Designing a minibinder against an archaeal DUF1284 protein

The target is a DUF1284 domain-containing protein from Archaeoglobales, and the sequence used may be just one domain of it. Its site centres on a helix bearing both charged and hydrophobic side chains, together with the preceding loop.

Target sequence: MVRFRGHHLICLHFFKGEGYNREFVENLLRALKDAERTGVEVVDGADDVCATCPHNSSGVCAYSSTADAEIRELDKLALNLLSISPGSKVSWSEIRAKIPEIMDVWRQKACTTCDWRNVCHAERSNHRVGSSKHNSKASNNPRDY

Starting binder, 93 residues: SRLARLRRIKRVAEQLLDAIDEDEDRGLRNLTRYMIEFVQERIDRRENGQPIEANEEFYERLEDYMDLLRMQLEEEGDEELGRIFDELADIAQ

Modelled complex:
Amino acid sequence: MVRFRGHHLICLHFFKGEGYNREFVENLLRALKDAERTGVEVVDGADDVCATCPHNSSGVCAYSSTADAEIRELDKLALNLLSISPGSKVSWSEIRAKIPEIMDVWRQKACTTCDWRNVCHAERSNHRVGSSKHNSKASNNPRDY
Amino acid sequence: SRLARLRRIKRVAEQLLDAIDEDEDRGLRNLTRYMIEFVQERIDRRENGQPIEANEEFYERLEDYMDLLRMQLEEEGDEELGRIFDELADIAQ
């Protein structure tokens, strides 16, 4: 069972291959596959994604002097929006079903200052005009369940 | 040969990368670039006689890239990208 912190429960639904480096991206691919198969244990602090993050310094985000505190606040916001507590064991599809309801708030409060904002698809401002341009094949896309 | 197959995988993956619009699909390009690097690393190790990952483990990791690429390309609906990916998938299996 893969371990995800609060903001990863939201943001990883929009992962499209962008990341810090290849090792980090490969870990994400594996973590997402595991989340689909076995579900997720919700944790406090550094999780299985953080384990390969180049900015993880012994379980603390060292991206900047304030990053760890900012990310922990994002975790709290995410868990509040999702109505989930640390220690919970949840299915990935259960969390995915909640995403449409909470995304406007998340986008407004979290995404506006995110360094991944311009490359992440979480803002629904898809860089591709008309996000439905591939609709005939998208009906078989796992994300359309 | 196994090395020849790796070189074919790399070549077709490079064709896929060249066909992806740089400004439109940065994540798709990045994923493809990382897959190329992953394959190139194995080519280099084989050419230099260095230790390599077991064949099964290597192709399992390659499939992780391929699965996400497949999902994203199906969302794109681009027929040219889909054709190139289908060729890549045929070689990699």
């Amino acid at each position: 069972m893969v371990r995800f912190r609060g903001h990863h429960l939201i943001c990883l639904h929009f992962f499209k291959g962008e990341g810090y480096n290849r090792e980090f991206v490969e870990n994400l691919l594996r973590a997402l596959k595991d989340a689909e198969r076995t579900g997720v244990e919700v944790v406090d602090g550094a999780d299985d994604v953080c384990a390969t993050c180049p900015h993880n310094s012994s379980g603390v985000c060292a991206y900047s002097s304030t990053a760890d505190a900012e990310i922990r606040e994002l975790d709290k916001l995410a868990l509040n929006l999702l109505s989930i507590s640390p220690g919970s064991k949840v299915s990935w599809s259960e969390i995915r079903a909640k995403i449409p309801e909470i995304m406007d708030v998340w986008r407004q409060k979290a995404c506006t200052t995110c360094d991944w904002r311009n490359v992440c698809h979480a803002e629904r401002s898809n860089h591709r005009v008309g996000s439905s341009k591939h609709n005939s094949k998208a009906s078989n896309n796992p994300r359309d369940y | 040969s196994r090395l020849a197959r790796l070189r074919r995988i790399k070549r077709v993956a490079e064709q896929l990368l060249d066909a992806i619009d740089e400004d439109e699909d940065r994540g798709l390009r990045n994923l493809t670039r990382y897959m190329i690097e992953f394959v190139q690393e194995r080519i280099d190790r084989r050419e230099n006689g260095q230790p390599i990952e077991a064949n099964e483990e290597f192709y399992e990791r390659l499939e992780d890239y391929m699965d996400l690429l497949r999902m994203q390309l199906e969302e794109e609906g681009d027929e040219e990208l889909g054709r190139i990916f289908d060729e890549l998938a045929d070689i990699a299996q």

The structures and binding effects described here all come from calculation, and none has been measured.

The starting binder engages the site through its second and third helices. Its Leu31, Tyr34, Tyr65 and Leu68 cover a patch that includes target Phe15, Val25 and Leu29, while salt bridges reach target Lys16, Arg22, Glu26 and Lys33. Each mutant is built on the working design, the best binder so far, and compared with it.

Q: Binder Glu76, in helix 3, has no steady contact with the target. What does p.Glu76His do?

A: Predicted affinity is about the same. Histidine finds no lasting partner either, which probably explains why removing the charge matters little. Glu76 stays.

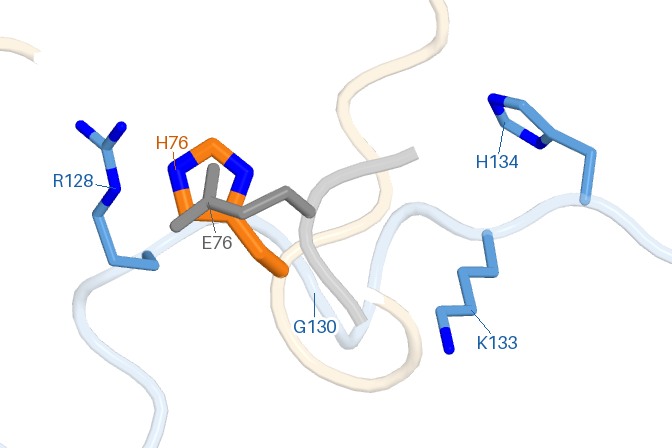
The p.Glu76His site with target Arg128, Gly130, Lys133 and His134, showing the old side chain in gray, the new in orange and the target in blue. Dashes in these pictures mark polar contacts in a single prediction; the text goes by what most predictions agree on, which may be fewer bonds.

Q: Binder Asp64, in helix 3, rests on target Leu29 and pairs with target Lys33. What happens with the longer acid of p.Asp64Glu?

A: The calculation has no clear preference. The binder shifts, Glu64 lies against target Arg30 instead, and binder Asp67 also loses its salt bridge to target Lys33. The extra reach seems only to rearrange contacts, and Asp64 is retained.

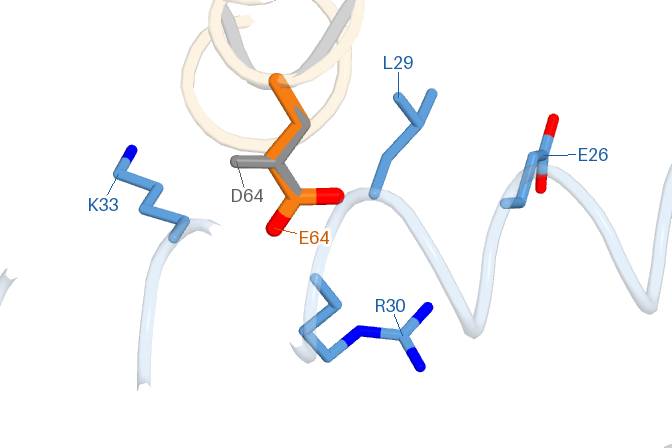
The p.Asp64Glu site with target Glu26, Leu29, Arg30 and Lys33.

Q: Binder Leu68, also in helix 3, packs against target Phe15 and Leu29. How does p.Leu68Val fare?

A: The modelled interface improves. Valine keeps only the contact with target Leu29, so added packing cannot explain this. The binder repositions, and the shorter side chain may let it sit more comfortably. This mutant becomes the working design.

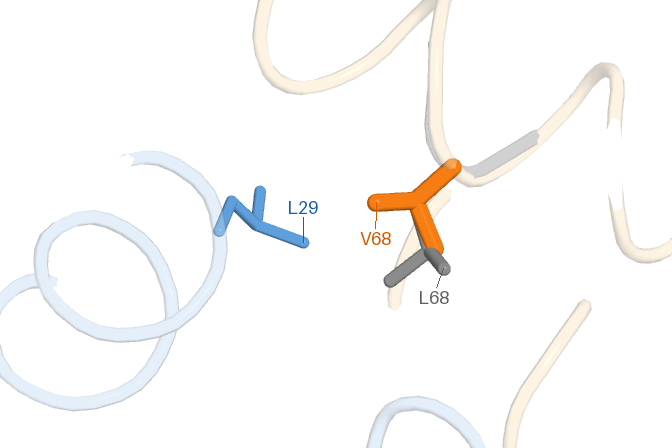
The p.Leu68Val site with target Leu29.

Q: Binder Gln72, a turn further along, leans on target Lys16 and hydrogen-bonds to its backbone. What follows from p.Gln72Met?

A: By the model, binding is about as likely as before. Methionine keeps the packing without the hydrogen bond, and in the shifted pose binder Glu63 pairs with target Lys33. The bond appears dispensable or compensated. Gln72 stays.

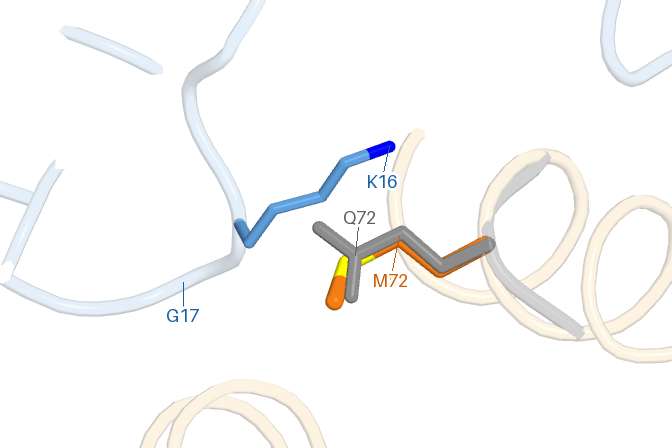
The p.Gln72Met site with target Lys16 and Gly17.

Q: Binder Tyr34, in helix 2, covers target Asn21, Arg22 and Val25. In helix 3, Arg61 pairs with target Glu26, and Asp64 now bridges target Arg30 and Lys33. What do p.Tyr34Trp, p.Arg61Lys and p.Asp64Tyr do together?

A: Predicted affinity is lower. Trp34 keeps the same partners and Tyr64 lies across target Leu29, Arg30 and Lys33, but Lys61 makes no steady contact. The binder moves, and its Asn30 loses a hydrogen bond to the backbone of target Gly17. New polar contacts elsewhere apparently fail to compensate, though no single substitution can be blamed. All three are dropped.

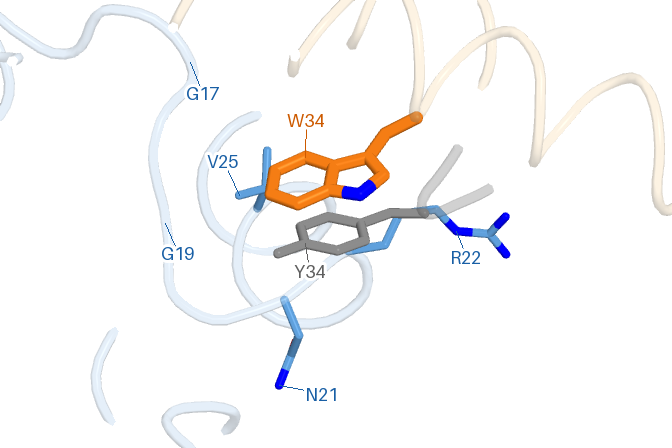
The p.Tyr34Trp site with target Gly17, Gly19, Asn21, Arg22 and Val25.

Q: Binder Gly27, in helix 2, just grazes the target loop at Lys16, Gly17 and Glu18. What is the effect of p.Gly27Ser?

A: The calculation disfavors it, so Gly27 remains. Serine touches target Lys16 and hydrogen-bonds to target Glu18, but the pose changes and binder Arg61 comes near the like charge of target Arg30. Even a small side chain may disturb the fit against this loop.

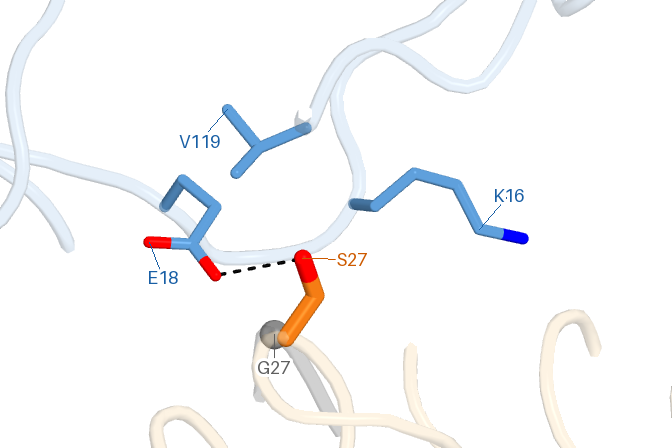
The p.Gly27Ser site with target Lys16, Glu18 and Val119.

Q: In binder helix 3, Tyr59 has no steady partner, Glu63 brushes target Lys33, and Val68 rests on target Leu29. What comes of p.Tyr59Phe, p.Glu63Asp and p.Val68Phe?

A: This mutant is more likely to bind, by the model, and becomes the working design. Phe68 reaches target Phe15, Lys16 and Leu29, while Phe59 and Asp63 make little or no contact. The pose shifts, costing binder Arg26 its salt bridge to target Glu18 and binder Gln72 its hydrogen bond. An aromatic ring filling the hydrophobic patch is a plausible cause, but this mutant cannot separate the three substitutions.

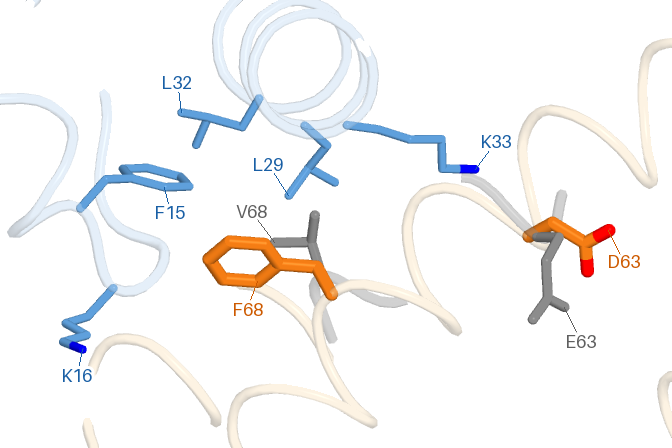
The p.Val68Phe and p.Glu63Asp sites with target Phe15, Lys16, Leu29, Leu32 and Lys33.

Q: Binder Arg26 touches target Ser139, binder Asn30 hydrogen-bonds to the backbone of target Gly17, and binder Glu60 grazes target Arg30. How does the combination of p.Arg26Ala, p.Asn30Leu and p.Glu60Ala perform?

A: The modelled interface deteriorates. Neither alanine holds a contact, and Leu30 only skims the target loop, despite new hydrogen bonds to target Lys16 elsewhere in the altered pose. A leucine side chain cannot satisfy a backbone polar group, which may contribute. The set is discarded.

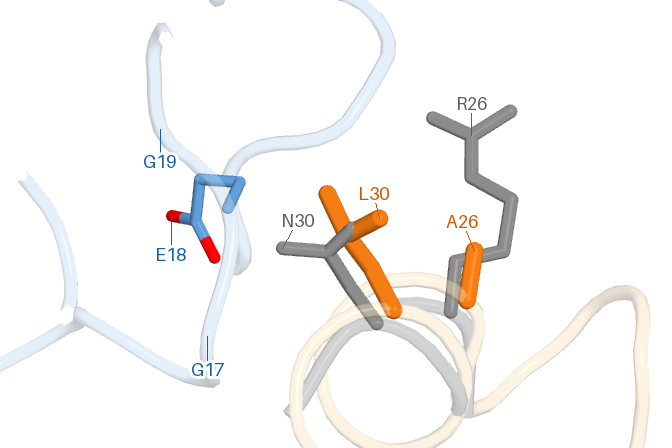
The p.Arg26Ala and p.Asn30Leu sites with target Gly17, Glu18 and Gly19.

Q: Binder Phe38, in helix 2, lightly touches target Arg22 and Glu26. What does p.Phe38Leu bring?

A: Predicted affinity is higher, and the working design takes Leu38. Leucine itself merely grazes target Arg22. However, the pose changes, and binder Arg2 in helix 1 now packs against Asp144 and Tyr145 at the target's C-terminus, forming a salt bridge with the former. The benefit is probably indirect, with the smaller side chain allowing an arrangement that engages this tail.

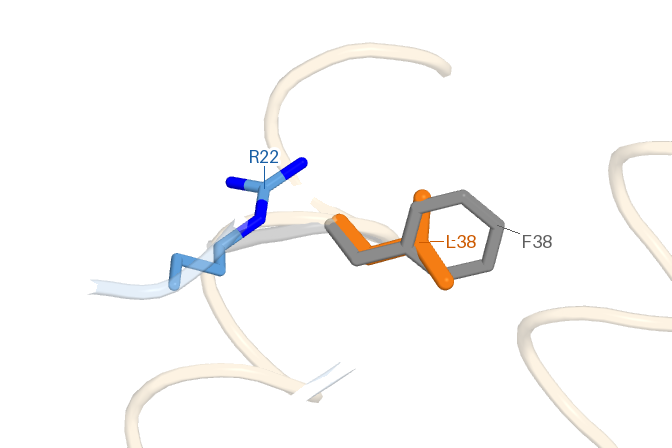
The p.Phe38Leu site with target Arg22.

Q: Binder Arg5 lies on target Tyr145, binder Glu60 now pairs with target Arg30, and binder Gln72 skims target Phe15 and Lys16. What results from p.Arg5Ala, p.Glu60Pro and p.Gln72Phe?

A: The modelled interface is no better or worse. Ala5 still touches target Tyr145 and Phe72 packs on target Phe15 and Lys16, but Pro60 has no partner and several contacts with target Asp144 disappear. New packing may offset the lost polar contacts. None is kept.

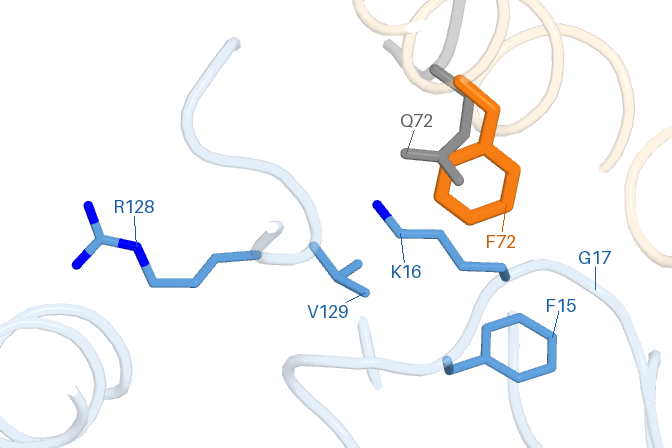
The p.Gln72Phe site with target Phe15, Lys16, Gly17, Arg128 and Val129.

Q: Binder Glu60, in helix 3, both packs and forms a salt bridge with target Arg30. What about p.Glu60Trp alone?

A: The calculation rates the two about equally. Tryptophan hardly reaches target Arg30, suggesting that the salt bridge contributes little, perhaps because binder Glu57 and Asp64 also serve that arginine. Glu60 stays.

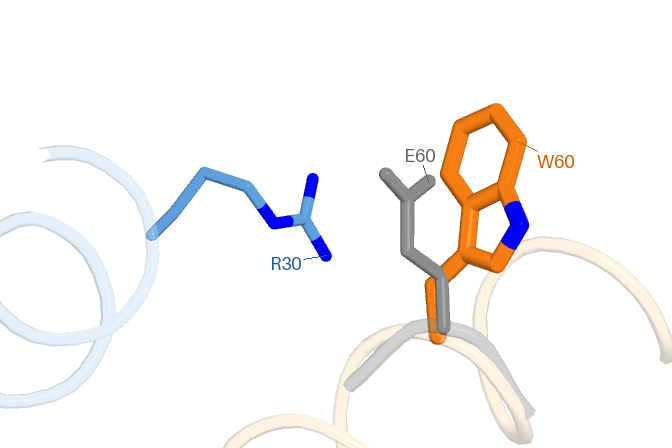
The p.Glu60Trp site with target Arg30.

Q: Binder Leu38 grazes target Arg22, binder Glu41 forms a salt bridge with it, and binder Gln72 brushes target Phe15 and Lys16. Where do p.Leu38Trp, p.Glu41Trp and p.Gln72Arg lead?

A: By the model, this mutant is less likely to bind, and it is set aside. Arg72 packs on target Lys16 and bonds to its backbone, but neither tryptophan finds a steady partner. The binder shifts and its Arg2 lets go of the target's tail. Bulk at position 38 and the lost salt bridge are both reasonable suspects.

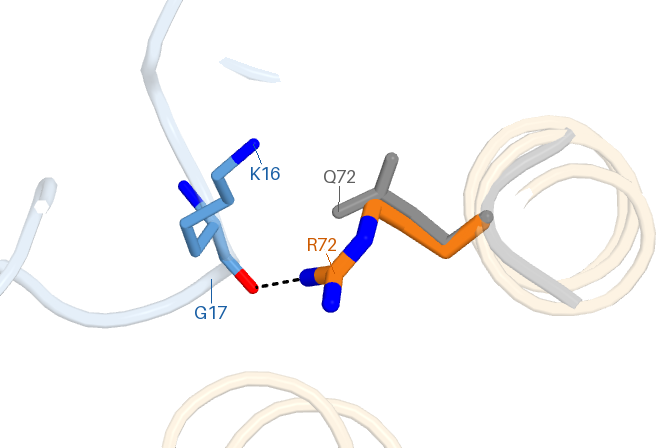
The p.Gln72Arg site with target Lys16 and Gly17.

Q: Binder Glu75, in helix 3, now lies against target Arg128 in a salt bridge. What does shortening it through p.Glu75Asp do?

A: Predicted affinity hardly moves. Aspartate barely reaches target Arg128, while binder Asp64 gains packing on target Leu29 and the backbone of binder Ala92 bonds to target Arg143. The peripheral bridge seems easily replaced. Glu75 is retained.

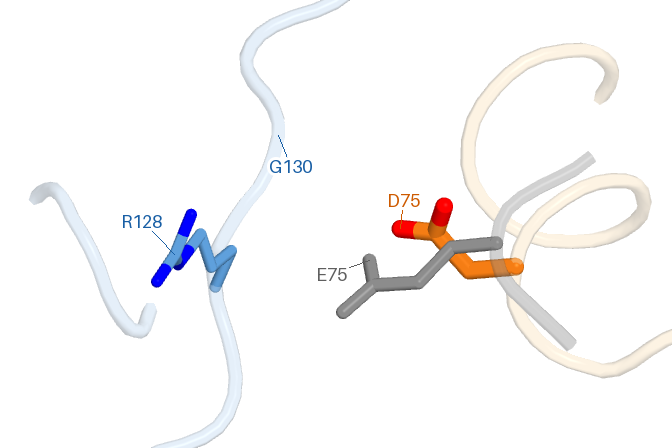
The p.Glu75Asp site with target Arg128 and Gly130.

Q: Binder Phe68 sits against target Phe15 and Leu29. How does p.Phe68Leu compare?

A: The modelled interface deteriorates sharply, so Phe68 stays. Leucine touches the same residues and binder Gln72 regains its hydrogen bond, but binder Leu31 leaves target Leu29 and binder Asp67 leaves target Lys33. The ring may support the surrounding fit. Since valine also outperformed leucine in an earlier background, shape probably matters more than size alone.

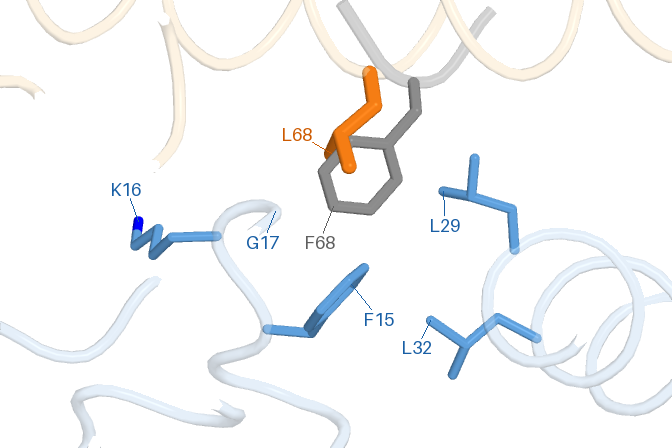
The p.Phe68Leu site with target Phe15, Lys16, Gly17, Leu29 and Leu32.

Q: Binder Gly27 still makes only glancing contact with target Lys16, Gly17 and Glu18. What happens with p.Gly27Trp?

A: It is disfavored by the calculation and is not kept. Tryptophan only brushes target Lys16. Binder Phe68 and Glu75 gain contacts with that lysine, but binder Arg26 loses its bridge to target Glu18 and binder Asn30 its bond to target Gly17. As with serine, a side chain here seems to upset the approach to the loop.

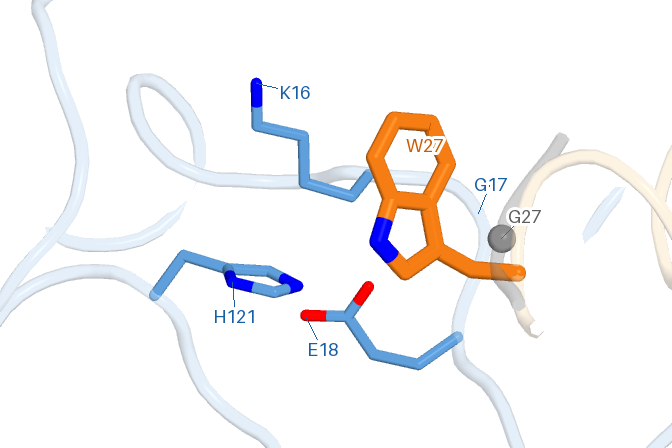
The p.Gly27Trp site with target Lys16, Gly17, Glu18 and His121.

Q: Binder Asp64 packs on target Arg30 and forms salt bridges with it and target Lys33. What does p.Asp64Tyr do by itself?

A: Predicted affinity is essentially unchanged, and Asp64 remains. The ring spreads over target Leu29, Arg30 and Lys33, while binder Glu60 loses hold of target Arg30. Packing apparently stands in for charge pairing. This hints that the earlier triple mutant containing Tyr64 suffered from its other substitutions, although the background differs.

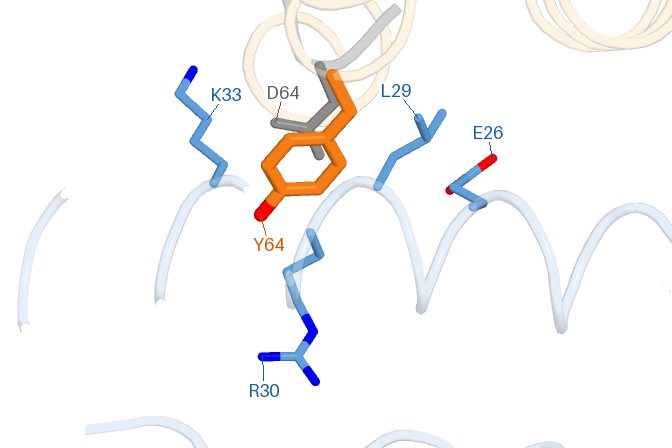
The p.Asp64Tyr site with target Glu26, Leu29, Arg30 and Lys33.

Q: Binder Glu60 remains paired with target Arg30. What is the effect of trimming it with p.Glu60Ala?

A: The model finds binding about equally likely. Alanine scarcely touches target Arg30, again suggesting that this bridge is optional, and pointing toward positions 26 and 30 in the earlier combination containing Ala60. The working design is unchanged.

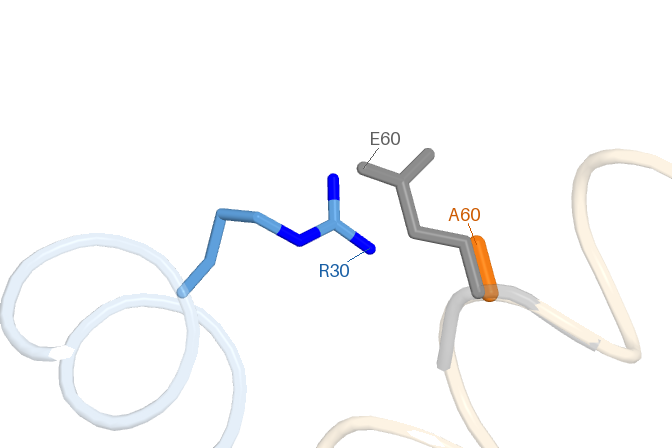
The p.Glu60Ala site with target Arg30.

The best design overall carries p.Phe38Leu, p.Tyr59Phe, p.Glu63Asp and p.Leu68Phe relative to the start. Its predicted affinity is much higher, and its interface is modelled with confidence.

Final binder: SRLARLRRIKRVAEQLLDAIDEDEDRGLRNLTRYMIELVQERIDRRENGQPIEANEEFFERLDDYMDFLRMQLEEEGDEELGRIFDELADIAQ

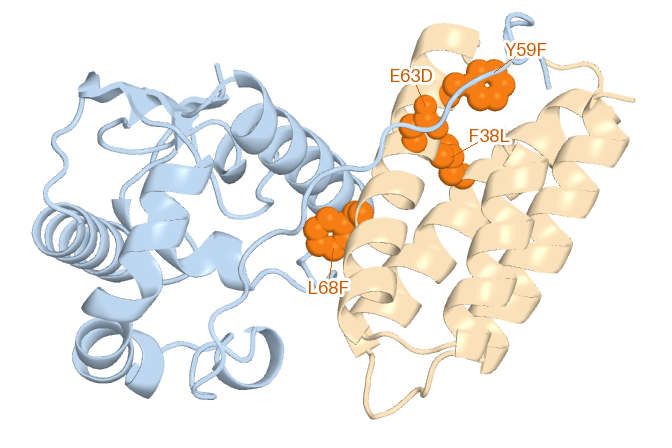
The whole final complex, with the target in pale blue, the binder in pale orange and the side chains that differ from the start as orange spheres.

What does this target want from a binder? The predictions favor a hydrophobic centre over target Phe15, Val25 and Leu29, formed by binder Leu31, Tyr34, Tyr65 and Phe68. The clearest preference is for phenylalanine over leucine at position 68. Beside the target loop, they favor Gly27 and appear to favor a hydrogen-bonding side chain at binder position 30.

Around this centre, the favored design places binder Glu37 and Glu41 against target Arg22, binder Arg61 against target Glu26, and binder Asp67 against target Lys33, though none of these pairs is tested alone. Leucine is preferred to phenylalanine at binder position 38, and accompanies a hold on the target's Arg143 to Tyr145 tail through binder helix 1, Arg42, Asn55, Phe59 and Asp63. Binder positions 60, 64, 72, 75 and 76 tolerate the single substitutions tried, without predicted gain. The calculations argue against a side chain at binder position 27, leucine at 68, and combinations that give up the bond to target Gly17 or put bulky rings at binder positions 38 and 41.